Biochemist: The target is an anti-sigma B factor antagonist from Catenuloplanes: MPTTRILTRDGPACLEAVGEFDRDNHHEIAAAVRHAISRGHPHITLDLRGVTYLDASAVRTLMACRYLALAHGGGLRVLHANGVVAFVLDATGAGAALSWNG

The starting antibody Fv, numbered sequentially along each chain, is: VH: QVQLVQSGAEVKKPGSSVKVSCKASGGTLSMYLVGWVRQAPGQGLEWVGSVLPAIGRTNYARKFQGRVTITADKSSNIAYMELTSLRFEDTAVYYCARGDPFRILFEDDDDEDSVAVWGQGTTVTVSS VL: QSALTQPPSASGSPGQSVTISCTGTYNDFGLLDYVSWYQQHAGKVPKLMIFEVSKRPSGVPDRFSGSKSGNTASLTVSGLQAEDEADYYCSSIDYLFLRWVFGGGTKLTVL

Backbone model:
Amino acid sequence: MPTTRILTRDGPACLEAVGEFDRDNHHEIAAAVRHAISRGHPHITLDLRGVTYLDASAVRTLMACRYLALAHGGGLRVLHANGVVAFVLDATGAGAALSWNG
Amino acid sequence: QVQLVQSGAEVKKPGSSVKVSCKASGGTLSMYLVGWVRQAPGQGLEWVGSVLPAIGRTNYARKFQGRVTITADKSSNIAYMELTSLRFEDTAVYYCARGDPFRILFEDDDDEDSVAVWGQGTTVTVSS
Amino acid sequence: QSALTQPPSASGSPGQSVTISCTGTYNDFGLLDYVSWYQQHAGKVPKLMIFEVSKRPSGVPDRFSGSKSGNTASLTVSGLQAEDEADYYCSSIDYLFLRWVFGGGTKLTVL
Repeated sequence: MPTTRILTRDGPACLEAVGEFDRDNHHEIAAAVRHAISRGHPHITLDLRGVTYLDASAVRTLMACRYLALAHGGGLRVLHANGVVAFVLDATGAGAALSWNG
Repeated sequence: QVQLVQSGAEVKKPGSSVKVSCKASGGTLSMYLVGWVRQAPGQGLEWVGSVLPAIGRTNYARKFQGRVTITADKSSNIAYMELTSLRFEDTAVYYCARGDPFRILFEDDDDEDSVAVWGQGTTVTVSS
Repeated sequence: QSALTQPPSASGSPGQSVTISCTGTYNDFGLLDYVSWYQQHAGKVPKLMIFEVSKRPSGVPDRFSGSKSGNTASLTVSGLQAEDEADYYCSSIDYLFLRWVFGGGTKLTVL
């Protein structure tokens, strides 16, 4: 059973990430964000409630996704980061950036 | 084939300002990170600052904070770097370069031009 | 002070292999995963030799190779030739801060 998923919830740009995200699978976040943007929904919310781990590759991918959404007139917000995930986002400085209203 | 063409060499006095331009042809700057990198005689490459024109976001190396302004005009495909309060130590070749900040989102693209394209450089000489 | 550290010099004889290292800091957040290598001859614009750790642009000979292990990226030049004498820089784009990072450069001398 795959431990990593991206789900669409409550709208075409309301995404939920589940599982661990690292070098091997951060592209799944990128794909979901690109898809939402390509369909004209660049105002993206990404719920991290179900995320148990992020590494540096995943954080870089989140920031690149935010910049891409901004470039298309939208933005990317992160919701419900907790535990170690919240710590990683705060330690990298990405947490402050990702709380921007897009 | 993307090319970056920079404005010509400048000779300036200490305390004055210089504004170097960088125009893209055969491609665009709007969705690229445009960086300014300088090289003083006999020295290494030194990042001065960057702009991402699509969102207007800039970042400057701490050393240049307060003296540098980097702008870009998306419609004309020109980026600019203005450095004020020039010192003798600012004598250098100033390069513009563009790189794709979204490269990691599009893993299957092997286009080396999306990684980096460099301008020919602009020599700025500060002398009295 | 650079986030990427290179030895200031390296040397080798024609036909030998030379490896130039590029070491990141613990705070680089995986900067080395997207490292590029540039060759610069005196008075010339830097030329891209390697991107994304190990990929070679068109026209770059396969005797130039890149790799990464842990917190160190490496450029290896095999079958060393006189024209390989140049300065070599590692570099990457820091996506967190939208900045370009360069190593201090390595002067490669062909003996």

Where does it sit?

Structural biologist: On a mostly helical face. VH covers target Ala64, Tyr67, Leu68 and Ala71, while VL meets target Arg23, Arg60 and Thr92. All structures and binding effects here are computed, not measured.

Biochemist: What happens with VH Leu52 to Arg and VL Phe97 to Trp?

Structural biologist: The pair is expected to hurt badly. The original residues only graze target Tyr67 and Thr92, respectively. The mutant has no reliable pose, so the cause is unclear.

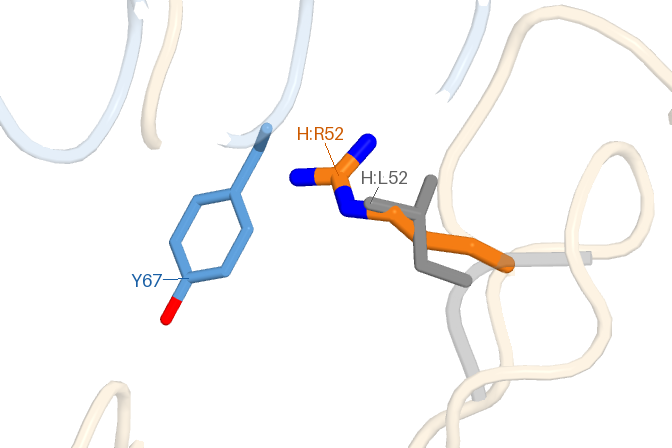
VH Leu52 to Arg, overlaid on the parent's pose near target Tyr67, with the old side chain gray, the new orange and the target blue. Each close-up shows one of several predicted models, with close polar atoms joined by dashes; the description keeps to bonds found in a majority of the models.

Biochemist: And VH Leu105 to Val with VL Gly30 to Tyr?

Structural biologist: That is predicted to be very damaging. Leu105, in CDR-H3, lies against target Ala30, Ala64, Cys65 and Leu68; the shorter valine reaches only Thr61 and Ala64, perhaps underfilling this patch. Both positions also lose backbone hydrogen bonds, to target Arg34 and Arg60 respectively.

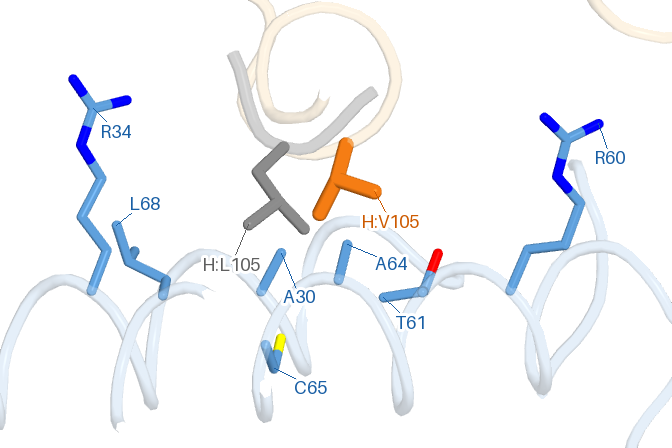
VH Leu105 to Val among target Ala30, Ala64, Cys65 and Leu68.

Biochemist: How about VH Ala54 to Tyr and VL Tyr95 to Trp?

Structural biologist: They are expected to hurt greatly. Ala54 rests on target Ala71, while Tyr95 skims Arg60, Met63 and Tyr67. Larger rings may not fit, but no dependable pose emerges to show it.

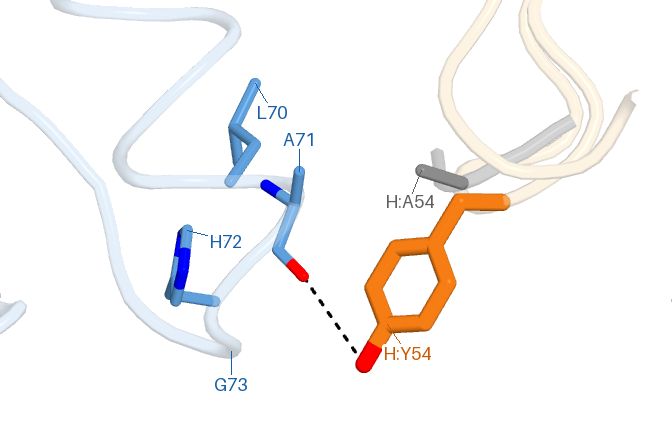
VH Ala54 to Tyr near target Leu70, Ala71 and His72.

Biochemist: Suppose VH Ala54, Ile104 and Leu105 all go to Tyr?

Structural biologist: The prediction is severely damaging, with no credible pose. Ile104 only brushes the target, but Ala54 and Leu105 already fit against it, so crowding is plausible.

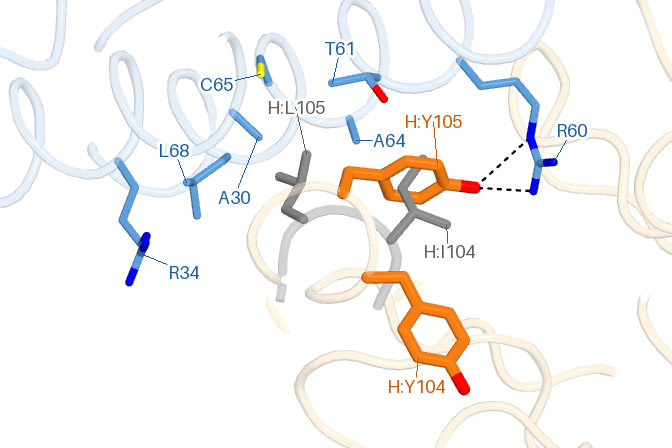
VH Ile104 and Leu105 to Tyr near target Arg60, Ala64 and Leu68.

Biochemist: What about VH Phe106 to Tyr with VL Phe29 to Gly?

Structural biologist: This is expected to help, and becomes the parent. Tyr106 keeps the ring's contact with target Arg34 but loses Leu68. Glycine gives up packing on target Thr92, while VL Asp94 gains a salt bridge to Arg60. Removing bulk may let the VL loops settle, though neither replacement is isolated.

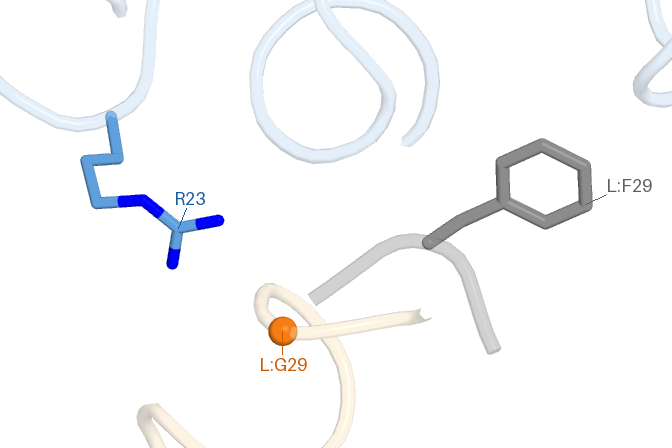
VL Phe29 to Gly near target Arg23, with the old binder overlaid on the new pose.

Biochemist: And VH Arg57 to Gln, VH Val115 to Ile and VL Tyr95 to Phe?

Structural biologist: Together they are predicted to be advantageous, and all carry forward. Gln57, in CDR-H2, packs against target Tyr67, which arginine barely reached. Position 115 makes no lasting target contact either way, and Phe95 keeps tyrosine's glancing ones. The neutral glutamine may suit the ring better, but the credit is shared.

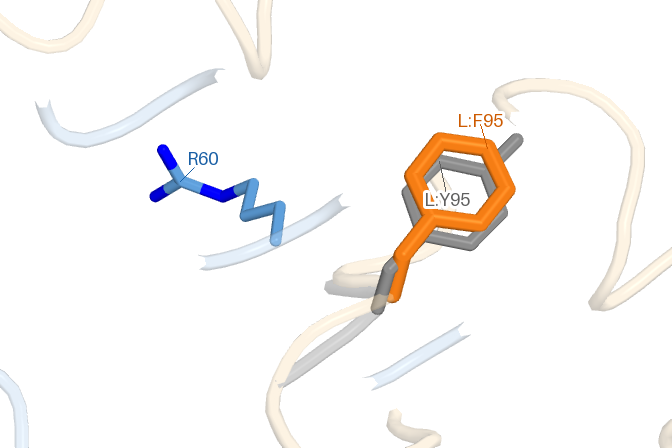
VL Tyr95 to Phe beside target Arg60.

Biochemist: What does VL Leu98 to Pro do alone?

Structural biologist: It is expected to help, giving a new parent. Both residues lie on target Tyr67, but now VH Leu52 packs there too and VH Gln57 hydrogen-bonds to it. VL Leu96 trades target Met63 for Arg60, and VL Asp28 loses its Arg60 salt bridge. Proline restricts the backbone and may hold CDR-L3 in a useful shape.

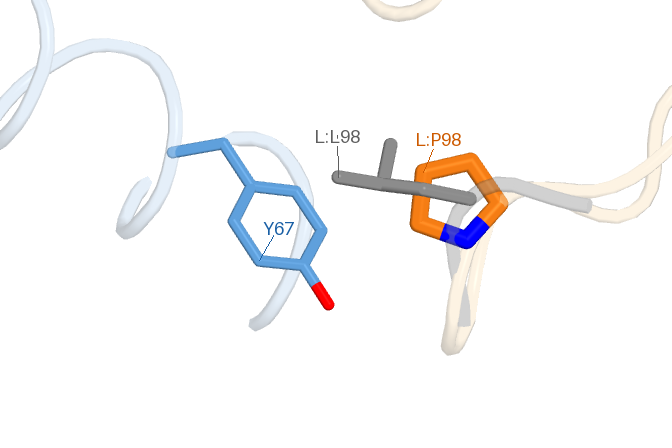
VL Leu98 to Pro beside target Tyr67.

Biochemist: How do VH Leu52 to Glu, VH Tyr106 to Trp and VL Leu96 to Asp fare?

Structural biologist: They are predicted to be highly damaging, and the pose is uncertain. The leucines pack on target Tyr67, and on Arg60 and Thr92, respectively, so acids there may be costly to bury. Tryptophan's effect beside target Arg34 cannot be separated.

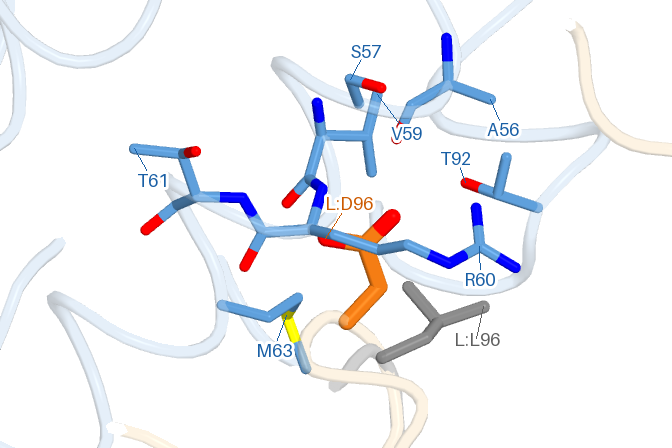
VL Leu96 to Asp, overlaid on the parent's pose near target Arg60, Met63 and Thr92.

Biochemist: And VH Tyr106 to Leu, VL Asn27 to Arg and VL Asp33 to Lys?

Structural biologist: That mutant is expected to hurt considerably. Leu106 scarcely reaches target Arg34, and Arg27 loses asparagine's faint contact with Ala56. Lys33 removes the salt bridge to target Arg23 and probably repels it.

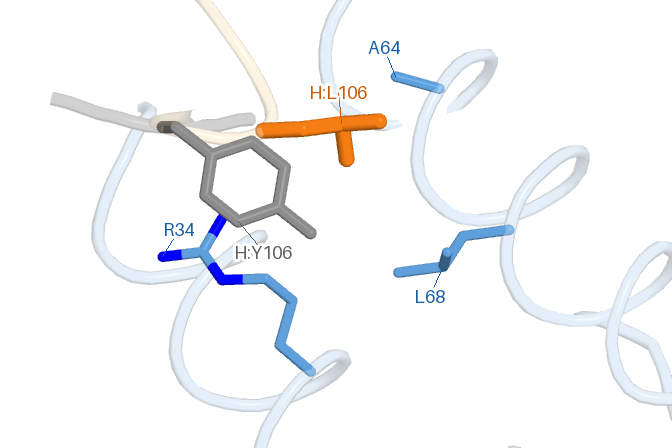
VH Tyr106 to Leu near target Arg34, Ala64 and Leu68.

Biochemist: What of VH Leu52 to Arg, VH Ile104 to Arg and VL Asp33 to Gln?

Structural biologist: These are predicted to be strongly damaging. Arg52 still lies on target Tyr67, but Arg104 loses isoleucine's packing on His26 and Arg60, perhaps through charge repulsion. Neutral Gln33 cannot keep the Arg23 salt bridge, and the Fv shifts.

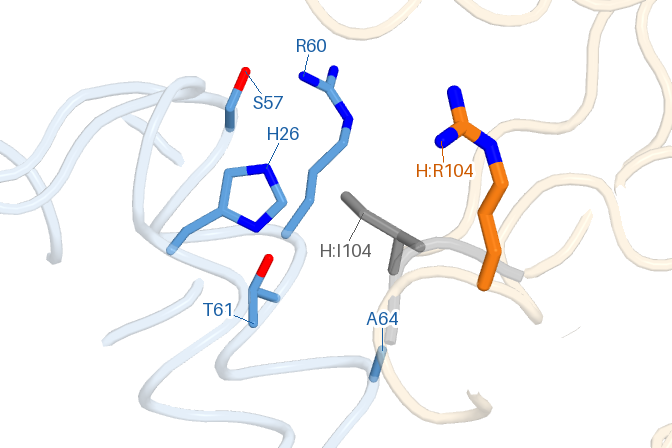
VH Ile104 to Arg near target His26, Arg60 and Thr61.

Biochemist: And VH Tyr106 to Leu by itself?

Structural biologist: Alone, it is expected to hurt badly. Its contact with target Arg34 disappears, the pose moves, and VH Gln57 leaves Tyr67. A flat aromatic ring probably supports the arginine in a way leucine cannot.

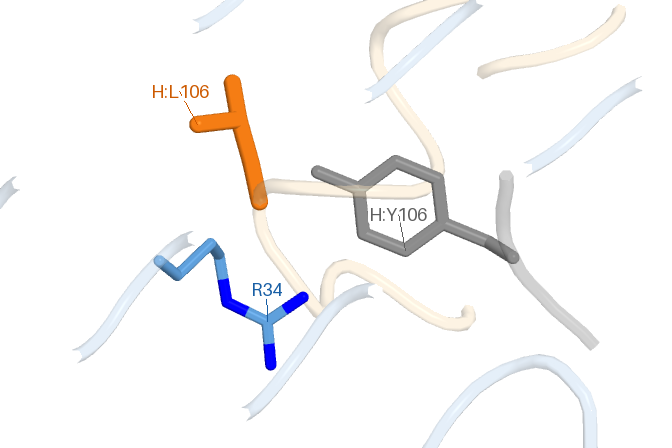
VH Tyr106 to Leu near target Arg34, with the old binder overlaid on the new pose.

Biochemist: What happens with VL Asp28 to Gly, Leu96 to Asn and Pro98 to Ile?

Structural biologist: The set is predicted to be very damaging. Position 28 is peripheral either way, and Ile98 still meets target Tyr67. Asn96, however, loses leucine's packing on Arg60 and Thr92 and its backbone hydrogen bond to Tyr67. VL Asp94's salt bridge goes too, suggesting CDR-L3 is unsettled.

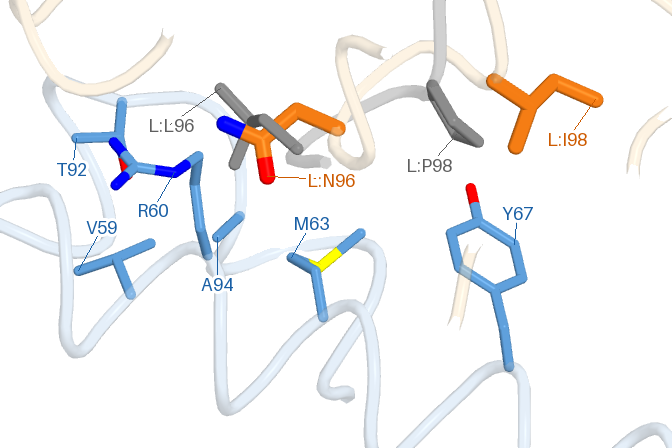
VL Leu96 to Asn and Pro98 to Ile near target Arg60, Met63 and Tyr67.

Biochemist: How about VH Ile104 to Phe with VL Phe95 to Tyr?

Structural biologist: They are expected to hurt substantially. Phe104 adds packing on target Thr61 and Ala64 and a backbone hydrogen bond to His27, while Tyr95's contacts stay faint. But VH Glu107 loses its His27 hydrogen bond, and VL Phe97 leaves Met63 and Gly93. Local gains may come at other residues' expense.

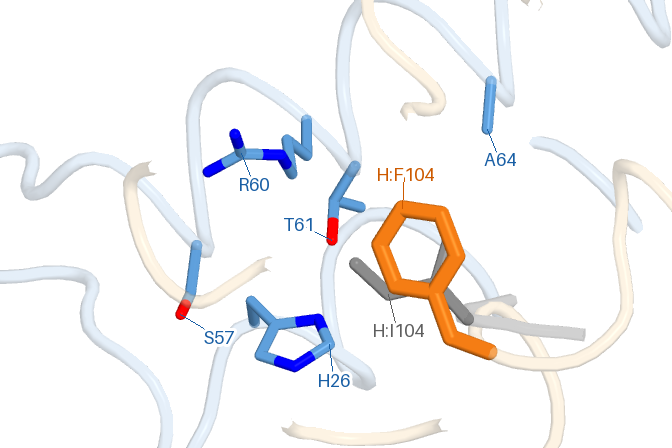
VH Ile104 to Phe among target His26, Arg60, Thr61 and Ala64.

Biochemist: And VH Leu52 to Phe with VH Leu105 to Ile?

Structural biologist: The pair is predicted to be damaging, though less severely. Both keep their predecessors' contacts, which therefore explain little. VH Gln57 loses its hold on target Tyr67, possibly displaced by Phe52.

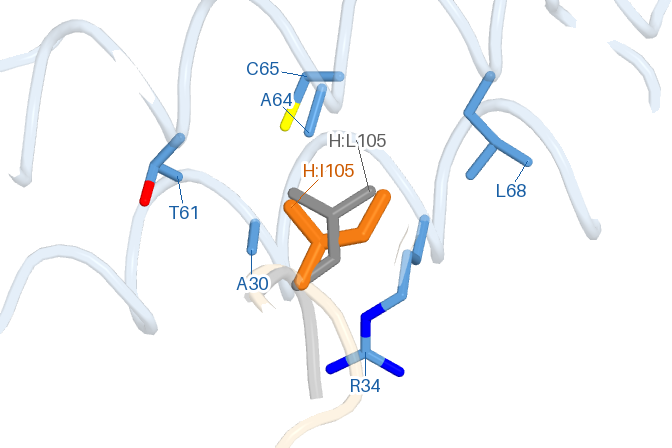
VH Leu105 to Ile among target Ala30, Ala64, Cys65 and Leu68.

Biochemist: Which design comes out best?

Structural biologist: The parent carrying VH Gln57, Tyr106 and Ile115 with VL Gly29, Phe95 and Pro98. It is predicted to be far better than the start, with a confidently modelled interface: VH: QVQLVQSGAEVKKPGSSVKVSCKASGGTLSMYLVGWVRQAPGQGLEWVGSVLPAIGQTNYARKFQGRVTITADKSSNIAYMELTSLRFEDTAVYYCARGDPFRILYEDDDDEDSIAVWGQGTTVTVSS VL: QSALTQPPSASGSPGQSVTISCTGTYNDGGLLDYVSWYQQHAGKVPKLMIFEVSKRPSGVPDRFSGSKSGNTASLTVSGLQAEDEADYYCSSIDFLFPRWVFGGGTKLTVL

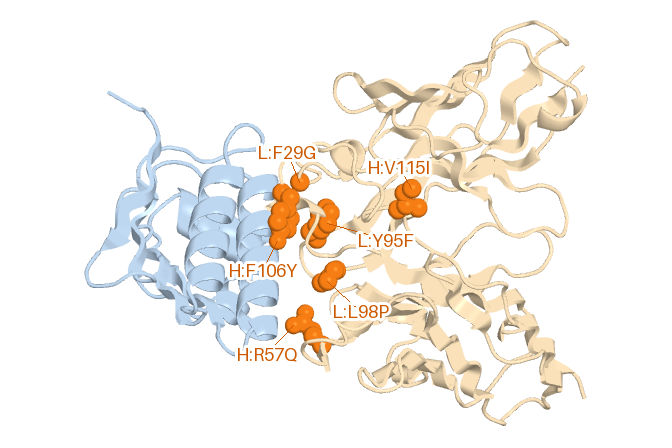
The final complex, target pale blue and binder pale orange, with changed side chains as orange spheres.

Biochemist: So what does this target want?

Structural biologist: The predictions favor surrounding target Tyr67 with VH Leu52, Ile55, Gln57 and Phe102 and VL Pro98, mostly nonpolar residues plus a hydrogen-bonding amide. They favor leucine at VH 105 for the patch around target Ala64 and Leu68, and an aromatic ring at VH 106 against Arg34. Target Arg23 and Arg60 suit the acids VL Asp33 and Asp94, with VH Ile104 and VL Leu96 packing along Arg60.

Mostly on the evidence of combined replacements, they disfavor large rings at VH 54, 104 and 105, charges at VH 52, polar residues at VL 96, and positive charges facing the target's arginines.